# Binding a strand edge and sheet face of a bacterial thioesterase

How does a small protein grip a surface made mostly of β-strands? On this thioesterase from Acetobacteraceae, the site presents backbone groups that need hydrogen-bond partners, beside a sheet face where greasy side chains lie among charged ones. A binder has to cover the first kind of side chain without stranding the second.

The target sequence: MTREVDIDRARAAFDRAAAGRQEQFGNFFLARFLGLQITYPGDACEVAFDAEDFLLNPQGTLHGGVLATALDIAMGHLIHNQAGAGTTLEMKVQFLAAIHTGRVICRGEALRRGGTCFLRAEARDDAGLLIAYATSTWKLLKTAERAAKP

The starting design, an 89-residue minibinder: GEYPNSLTNVTDDDGERESVEVSNDIDYEEYAEDLKEWAEEVKENGPEDPEALQELIEHLEDALDRFDFDEEQREIIEEAIEVFREALQ

In silico complex, binder last:
Amino acid sequence: MTREVDIDRARAAFDRAAAGRQEQFGNFFLARFLGLQITYPGDACEVAFDAEDFLLNPQGTLHGGVLATALDIAMGHLIHNQAGAGTTLEMKVQFLAAIHTGRVICRGEALRRGGTCFLRAEARDDAGLLIAYATSTWKLLKTAERAAKP
Amino acid sequence: GEYPNSLTNVTDDDGERESVEVSNDIDYEEYAEDLKEWAEEVKENGPEDPEALQELIEHLEDALDRFDFDEEQREIIEEAIEVFREALQ
């Protein structure tokens, strides 16, 4: 069986991505192409998007790499918003449930902030089902280290 | 500053439930030293967020299994975990 992609929707996503003039946190080509909506409720960072057909793997489920990318963006934007520039030391993603369509909400939170930051993120569908879980460790750049200390 | 490395490898369409791990070149000595410092802060002041600390203990135990810490670094991290557990009681 061959699954076809709706090329018009993919082109619209590209046009949306290409319309941006600046590349910055919160608004960059990849985020615009994926349709990411990035917000900062409370002490968290949320990254929400729709599982469009051009984001699915050949078996018709949301591409694990797209999920991992959204989780990484949620954690990275959290740290940037709270502390500034840093570098990812490691990340682990567990894929817990497949999703074929619908909204995905990734929520990133800090487990500990400091010179070394430990973060978590959860991806859930609109019914609240946990579809992926990630943790990561970040090392802050020197100027950001002062801002992150408790 | 420059935006740092993030995810370098991913697993998809595998059919099996898997996890994926990616890492940069980790400075294990610095990792352990930062944890030692943090454990001293928690011992002095208590945890700011007990639920987050509980999850972090699990993360650190997993890190001990995944990374090639030397014996001294392992002892530092294991002692930090013990301090964290005591703070949660």

All structures and outcomes here come from a structural model, so they are plausible predictions that no experiment has checked.

At the start, the binder's second strand pairs with the target's backbone at Met91, Val93 and Phe95. Two binder helices lie across the sheet, covering the target's Phe118 and reaching its Glu90, Lys92, Arg112, Arg120 and Lys139.

## Trial 1: Glu30 to Asp

Shortening Glu30 to Asp, in the binder's first helix, is predicted to be neutral. Glu both packs against the target's Lys139 and forms a salt bridge with it; Asp keeps only the bridge, in a shifted pose. Either acid seems able to reach the lysine. The starting design stays.

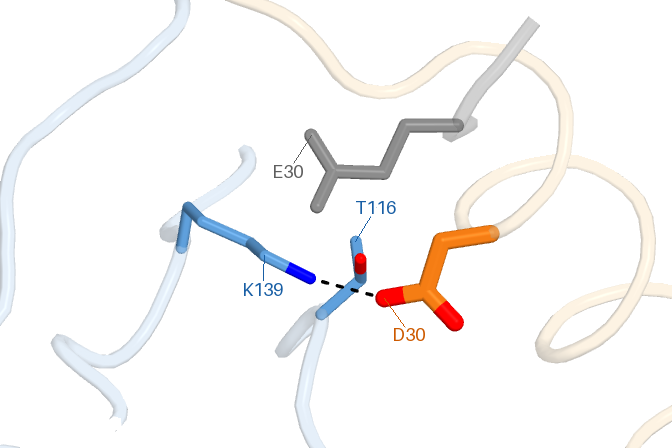
Glu30 to Asp near the target's Thr116 and Lys139, with the old side chain gray, the new one orange and target residues blue. Dashes in these pictures mark polar contacts in a single prediction; only those that persist from model to model count as bonds in the text.

## Trial 2: Tyr3 to Val

Next, binder Tyr3 becomes Val, and the predicted effect is neutral. The pose moves, but neither side chain in this loop holds a steady contact with the target, so there is probably little to lose or gain. Tyr3 remains.

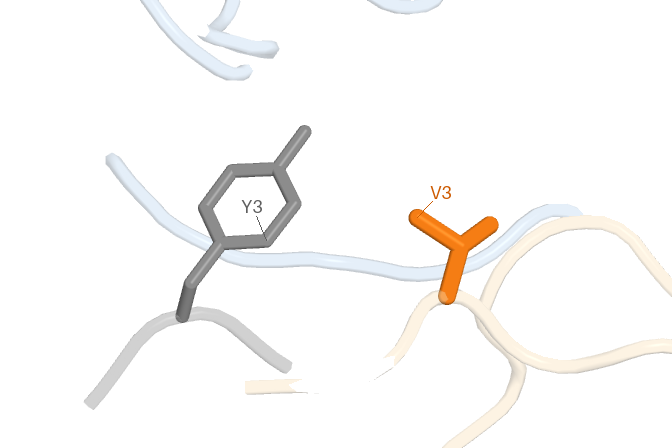
Tyr3 to Val, with the old binder overlaid on the new pose and no target residue near enough to draw.

## Trial 3: Glu21 to Asp and Leu56 to Glu

Together, Glu21 to Asp and Leu56 to Glu are predicted to be neutral. On the binder's strand, position 21 lets go of the target's Lys92. In the second helix, position 56 leaves the target's Arg112 and Phe118 for Leu111. The pose shifts and backbone bonds to target Val93 and Phe95 disappear, while binder Glu37 gains a salt bridge to Arg112. Gains may offset losses, though we cannot separate the edits. Neither is kept.

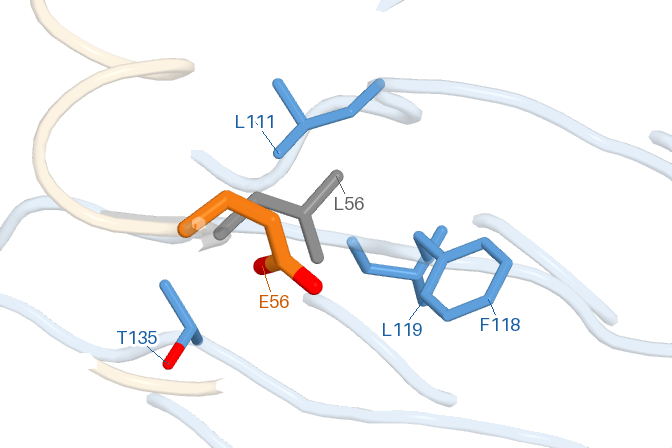
Leu56 to Glu by the target's Leu111, Phe118, Leu119 and Thr135, with the old binder overlaid on the new pose.

## Trial 4: Asp12 to Ser

The prediction for Asp12 to Ser is neutral. This binder loop residue has no lasting contact with the target in either form, so its charge appears to matter little. The best design so far is unchanged.

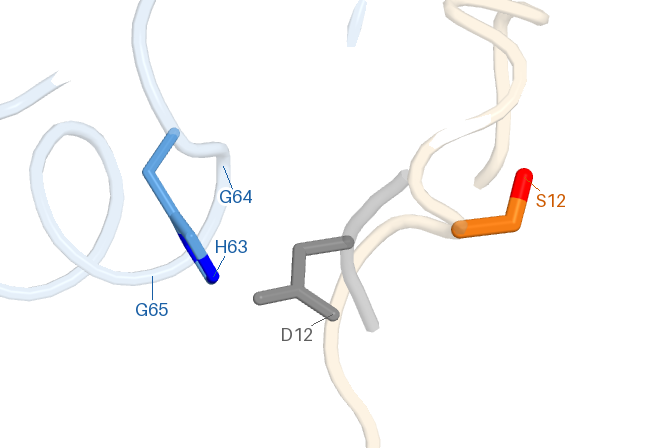
Asp12 to Ser, shown with the target's His63, Gly64 and Gly65.

## Trial 5: Arg17 to Gln

Replacing Arg17 with Gln, just before the binder's pairing strand, is predicted to be neutral. Arg rests against the target's Leu96, whereas Gln, in a shifted pose, only grazes Phe95. The Leu96 contact looks dispensable, but the edit is not adopted.

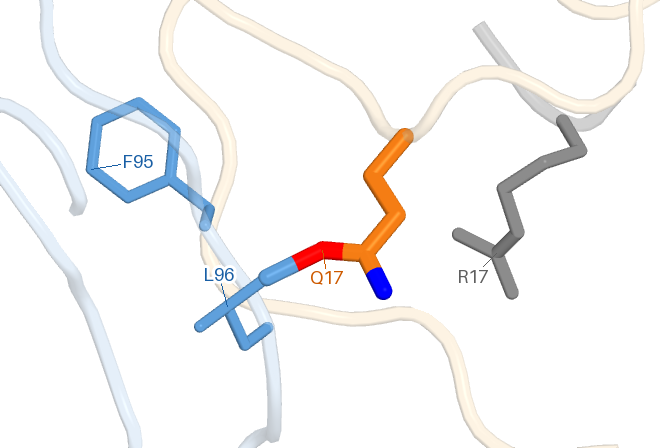
Arg17 to Gln beside the target's Phe95 and Leu96, with the old binder superimposed on the new pose.

## Trial 6: Glu30 to Met and Phe67 to Tyr

Combining Glu30 to Met with Phe67 to Tyr is predicted to be deleterious. The model no longer places the binder reliably, leaving no new contacts to read. Met cannot form Glu30's salt bridge with the target's Lys139, and Tyr adds a hydroxyl to a loop residue that lay against the target's Glu90. Either could be responsible, and both are dropped.

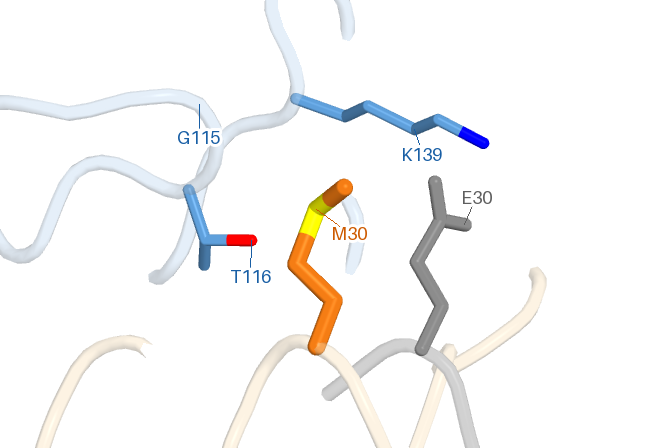
Glu30 to Met, drawn with the target's Gly115, Thr116 and Lys139.

## Trial 7: Arg17 to Lys

With binder Arg17 changed to Lys, the predicted outcome is neutral. Lys keeps the charge but has no steady target contact. The pose shifts, losing backbone bonds to the target's Val93 and Phe95, while binder Tyr31 and Leu56 pick up target Thr137 and Leu111, respectively. Those gains may compensate. Arg17 stays.

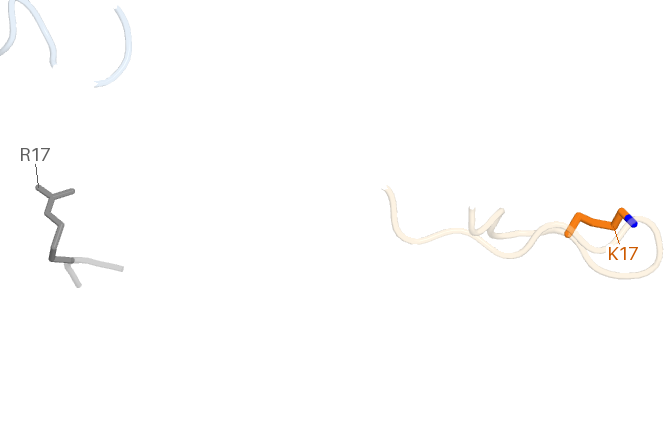
Arg17 to Lys, with the old binder overlaid on the new pose and no target residue within drawing range.

## Trial 8: Asn24 to Ser

Asn24 to Ser, in the loop after the binder's pairing strand, is predicted to be neutral. Both residues hydrogen-bond to the backbone of the target's Thr88 and pair their own backbone with its Leu89. A smaller polar side chain apparently does the same job, and we keep Asn.

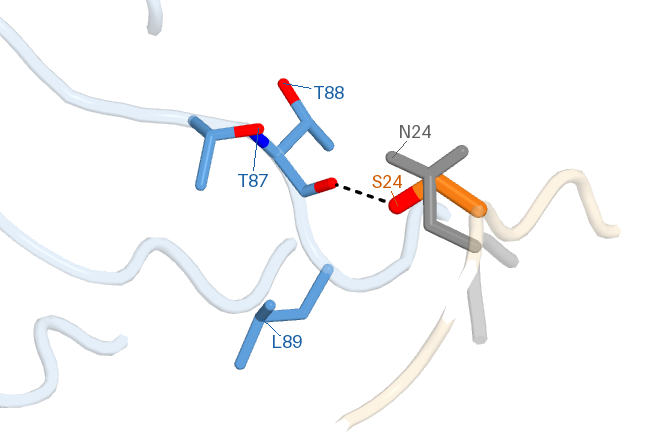
Asn24 to Ser next to the target's Thr87, Thr88 and Leu89.

## Trial 9: Glu18 to Gln

Changing Glu18 to Gln in the binder's strand is predicted to be beneficial. Its backbone bond to the target's Phe95 is the same before and after, so the local contact does not explain the gain. In the shifted pose, binder Ile26, His59 and Arg66 add packing on target Leu89, Ser136 and Lys92, respectively, though His59 loses its hydrogen bond to Thr135. Removing a charge may help the binder settle. Gln18 is carried forward.

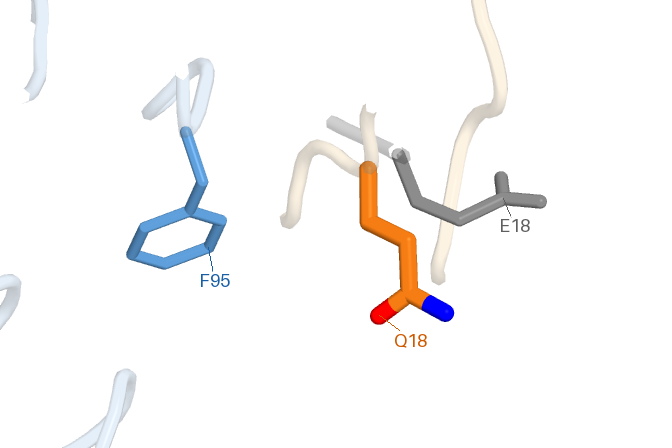
Glu18 to Gln alongside the target's Phe95.

## Trial 10: Phe67 to Trp

Enlarging binder Phe67 to Trp is predicted to be deleterious. Phe sits against the target's Glu90; with Trp, no trustworthy pose emerges. This edit stands alone, so it suggests limited room for a larger ring. That would also fit the earlier Tyr variant, without clearing its partner, Met30. Phe67 is retained.

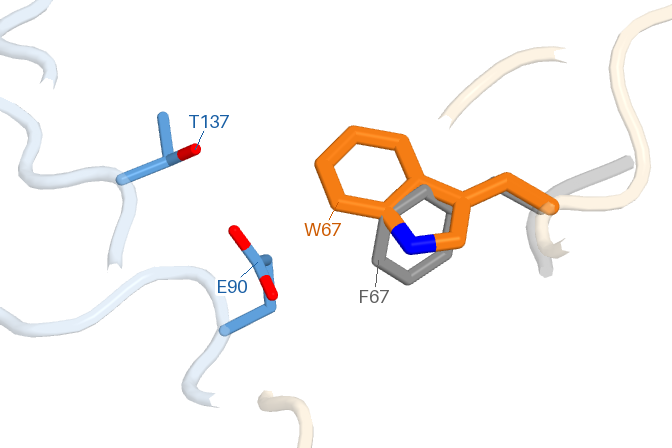
Phe67 to Trp near the target's Glu90 and Thr137.

## Trial 11: Leu60 to Val

For Leu60 to Val, in the binder's second helix, the prediction is neutral. The pose adjusts, and Val still touches the target's Phe118 as Leu did. A smaller hydrophobic group seems sufficient against this ring. The best design so far keeps Leu.

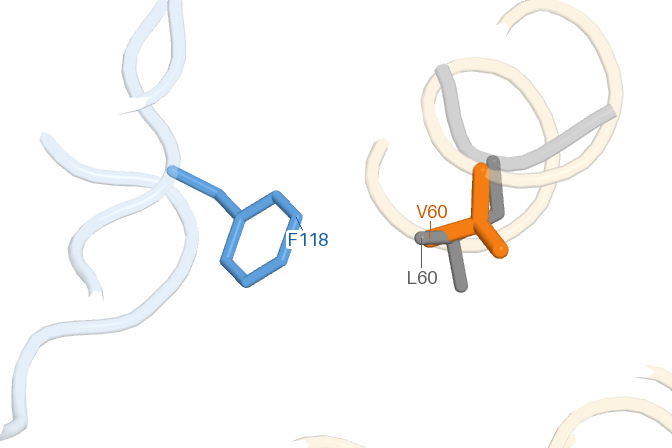
Leu60 to Val against the target's Phe118.

## Trial 12: Val20 to Leu

Lengthening Val20 to Leu in the binder's strand is predicted to be beneficial. The backbone bond to the target's Val93 survives, while side-chain packing narrows from Val93 and Phe95 to Phe95 alone. As the pose shifts, binder Leu7 reaches target Gly64 and Phe95, and binder Glu21 forms a salt bridge with Lys92. Leu may suit the aromatic ring better, or the benefit may come from this repositioning. Leu20 is kept.

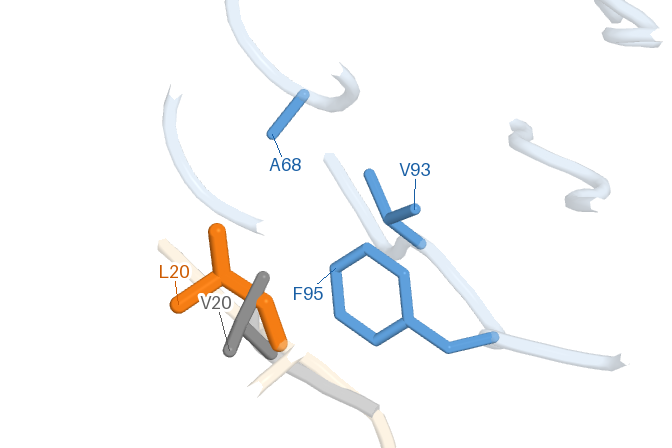
Val20 to Leu among the target's Ala68, Val93 and Phe95.

## Trial 13: Trp38 to Asp

Now Trp38, in the binder's first helix, becomes Asp, and this is predicted to be strongly beneficial. Trp only leans on the target's Arg112; Asp keeps that contact and adds a salt bridge. Binder Glu41 also pairs with Arg112, and binder Asp34 gains packing on target Gly115, although binder His59 loses contacts with target Glu90, Thr135 and Ser136. The likely lesson is that this arginine is better served by an opposite charge than by a bulky ring. Asp38 joins the best design so far.

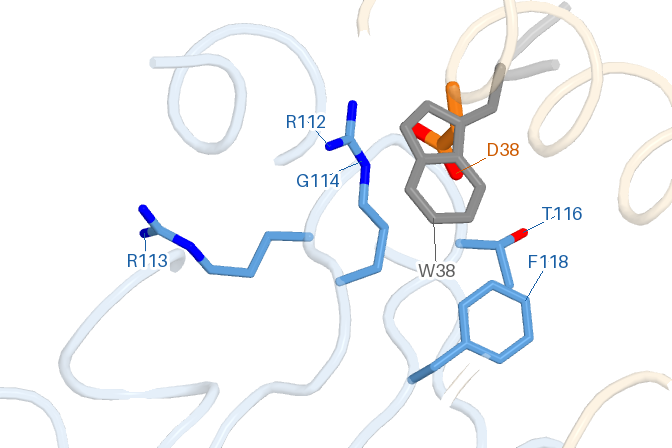
Trp38 to Asp with the target's Arg112, Arg113, Gly114, Thr116 and Phe118.

## Trial 14: Glu41 to Tyr

One helical turn along, Glu41 to Tyr is predicted to be neutral. The salt bridge to the target's Arg112 goes, and Tyr merely brushes Arg112 and Pro150. With binder Asp38 already in place, a second acid may add little. Glu41 remains.

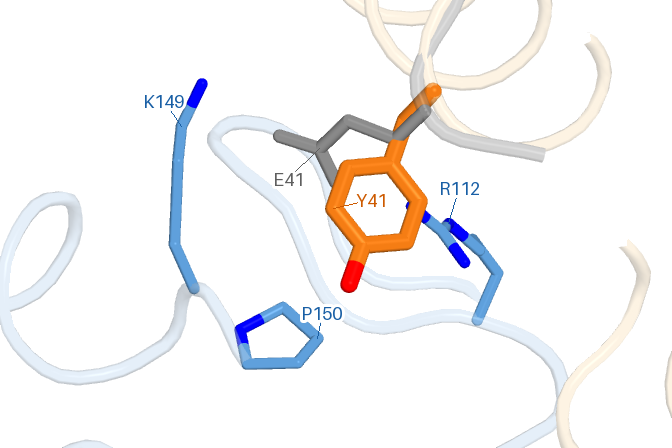
Glu41 to Tyr near the target's Arg112, Lys149 and Pro150.

## Trial 15: Leu7 to Tyr and Val22 to Ile

Two binder strand edits, Leu7 to Tyr and Val22 to Ile, are together predicted to be beneficial. Neither residue at position 7 holds a steady target contact here, so Leu7's earlier contacts look marginal. Ile22 keeps the backbone bond to the target's Met91 but not Val's packing on it. The pose shifts, and binder Glu21 loses its salt bridge with target Lys92. These contacts do not explain the gain, and neither edit can be credited alone. Both go forward.

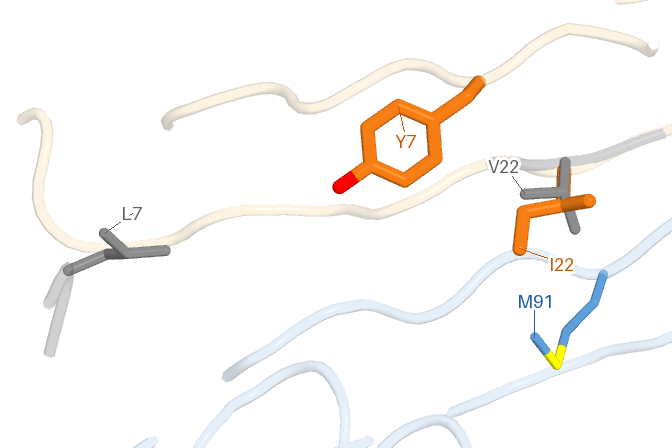
Leu7 to Tyr and Val22 to Ile, with the target's Met91 drawn.

## Trial 16: Ala63 to Leu

Ala63 to Leu, in the binder's second helix, is predicted to be deleterious. Ala has no steady target contact, while Leu presses against the target's Glu90. Binder Ile26 loses its own contact with Glu90, and binder His59 gains packing on target Thr135 and Ser136 but loses its hydrogen bond to Thr137. Greasy bulk beside a carboxylate probably crowds this polar patch. Ala63 stays.

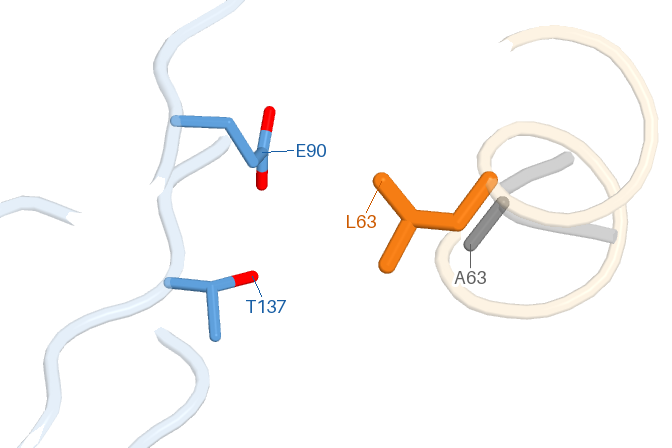
Ala63 to Leu beside the target's Glu90 and Thr137.

## What this target wants

The best design overall comes from trial 15 and carries Tyr7, Gln18, Leu20, Ile22 and Asp38. It is predicted to be a large improvement on the start, with a confidently modelled interface.

Its sequence: GEYPNSYTNVTDDDGERQSLEISNDIDYEEYAEDLKEDAEEVKENGPEDPEALQELIEHLEDALDRFDFDEEQREIIEEAIEVFREALQ

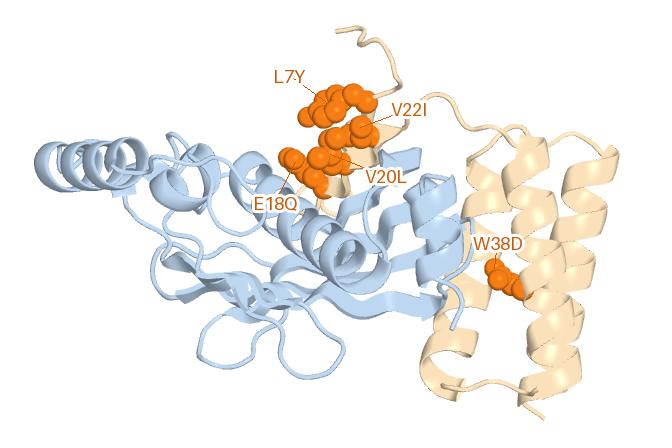
The final complex, with the target pale blue, the binder pale orange and side chains that differ from the start as orange spheres.

The predictions favor a binder whose positions 18, 20 and 22 pair backbone to backbone with the target's Phe95, Val93 and Met91. Uncharged Gln suits 18, Leu suits 20, and a small polar residue at 24 secures the target's Thr88 and Leu89.

On the sheet face, the favored design covers the target's Phe118 with binder Tyr31, Leu35, Leu56 and Leu60, with some tolerance for change, while binder His59 hydrogen-bonds to target Thr135 and Thr137. Around this patch, charges are matched. Binder acids at 30 and 34 meet Lys139, Glu55 meets Arg120, Asp62 meets Lys92, and binder Arg66 meets Glu90. The clearest preference is for Asp at 38, facing the target's Arg112.

What the predictions discourage is extra bulk near the target's Glu90: keep binder position 63 small, and position 67 no larger than Phe.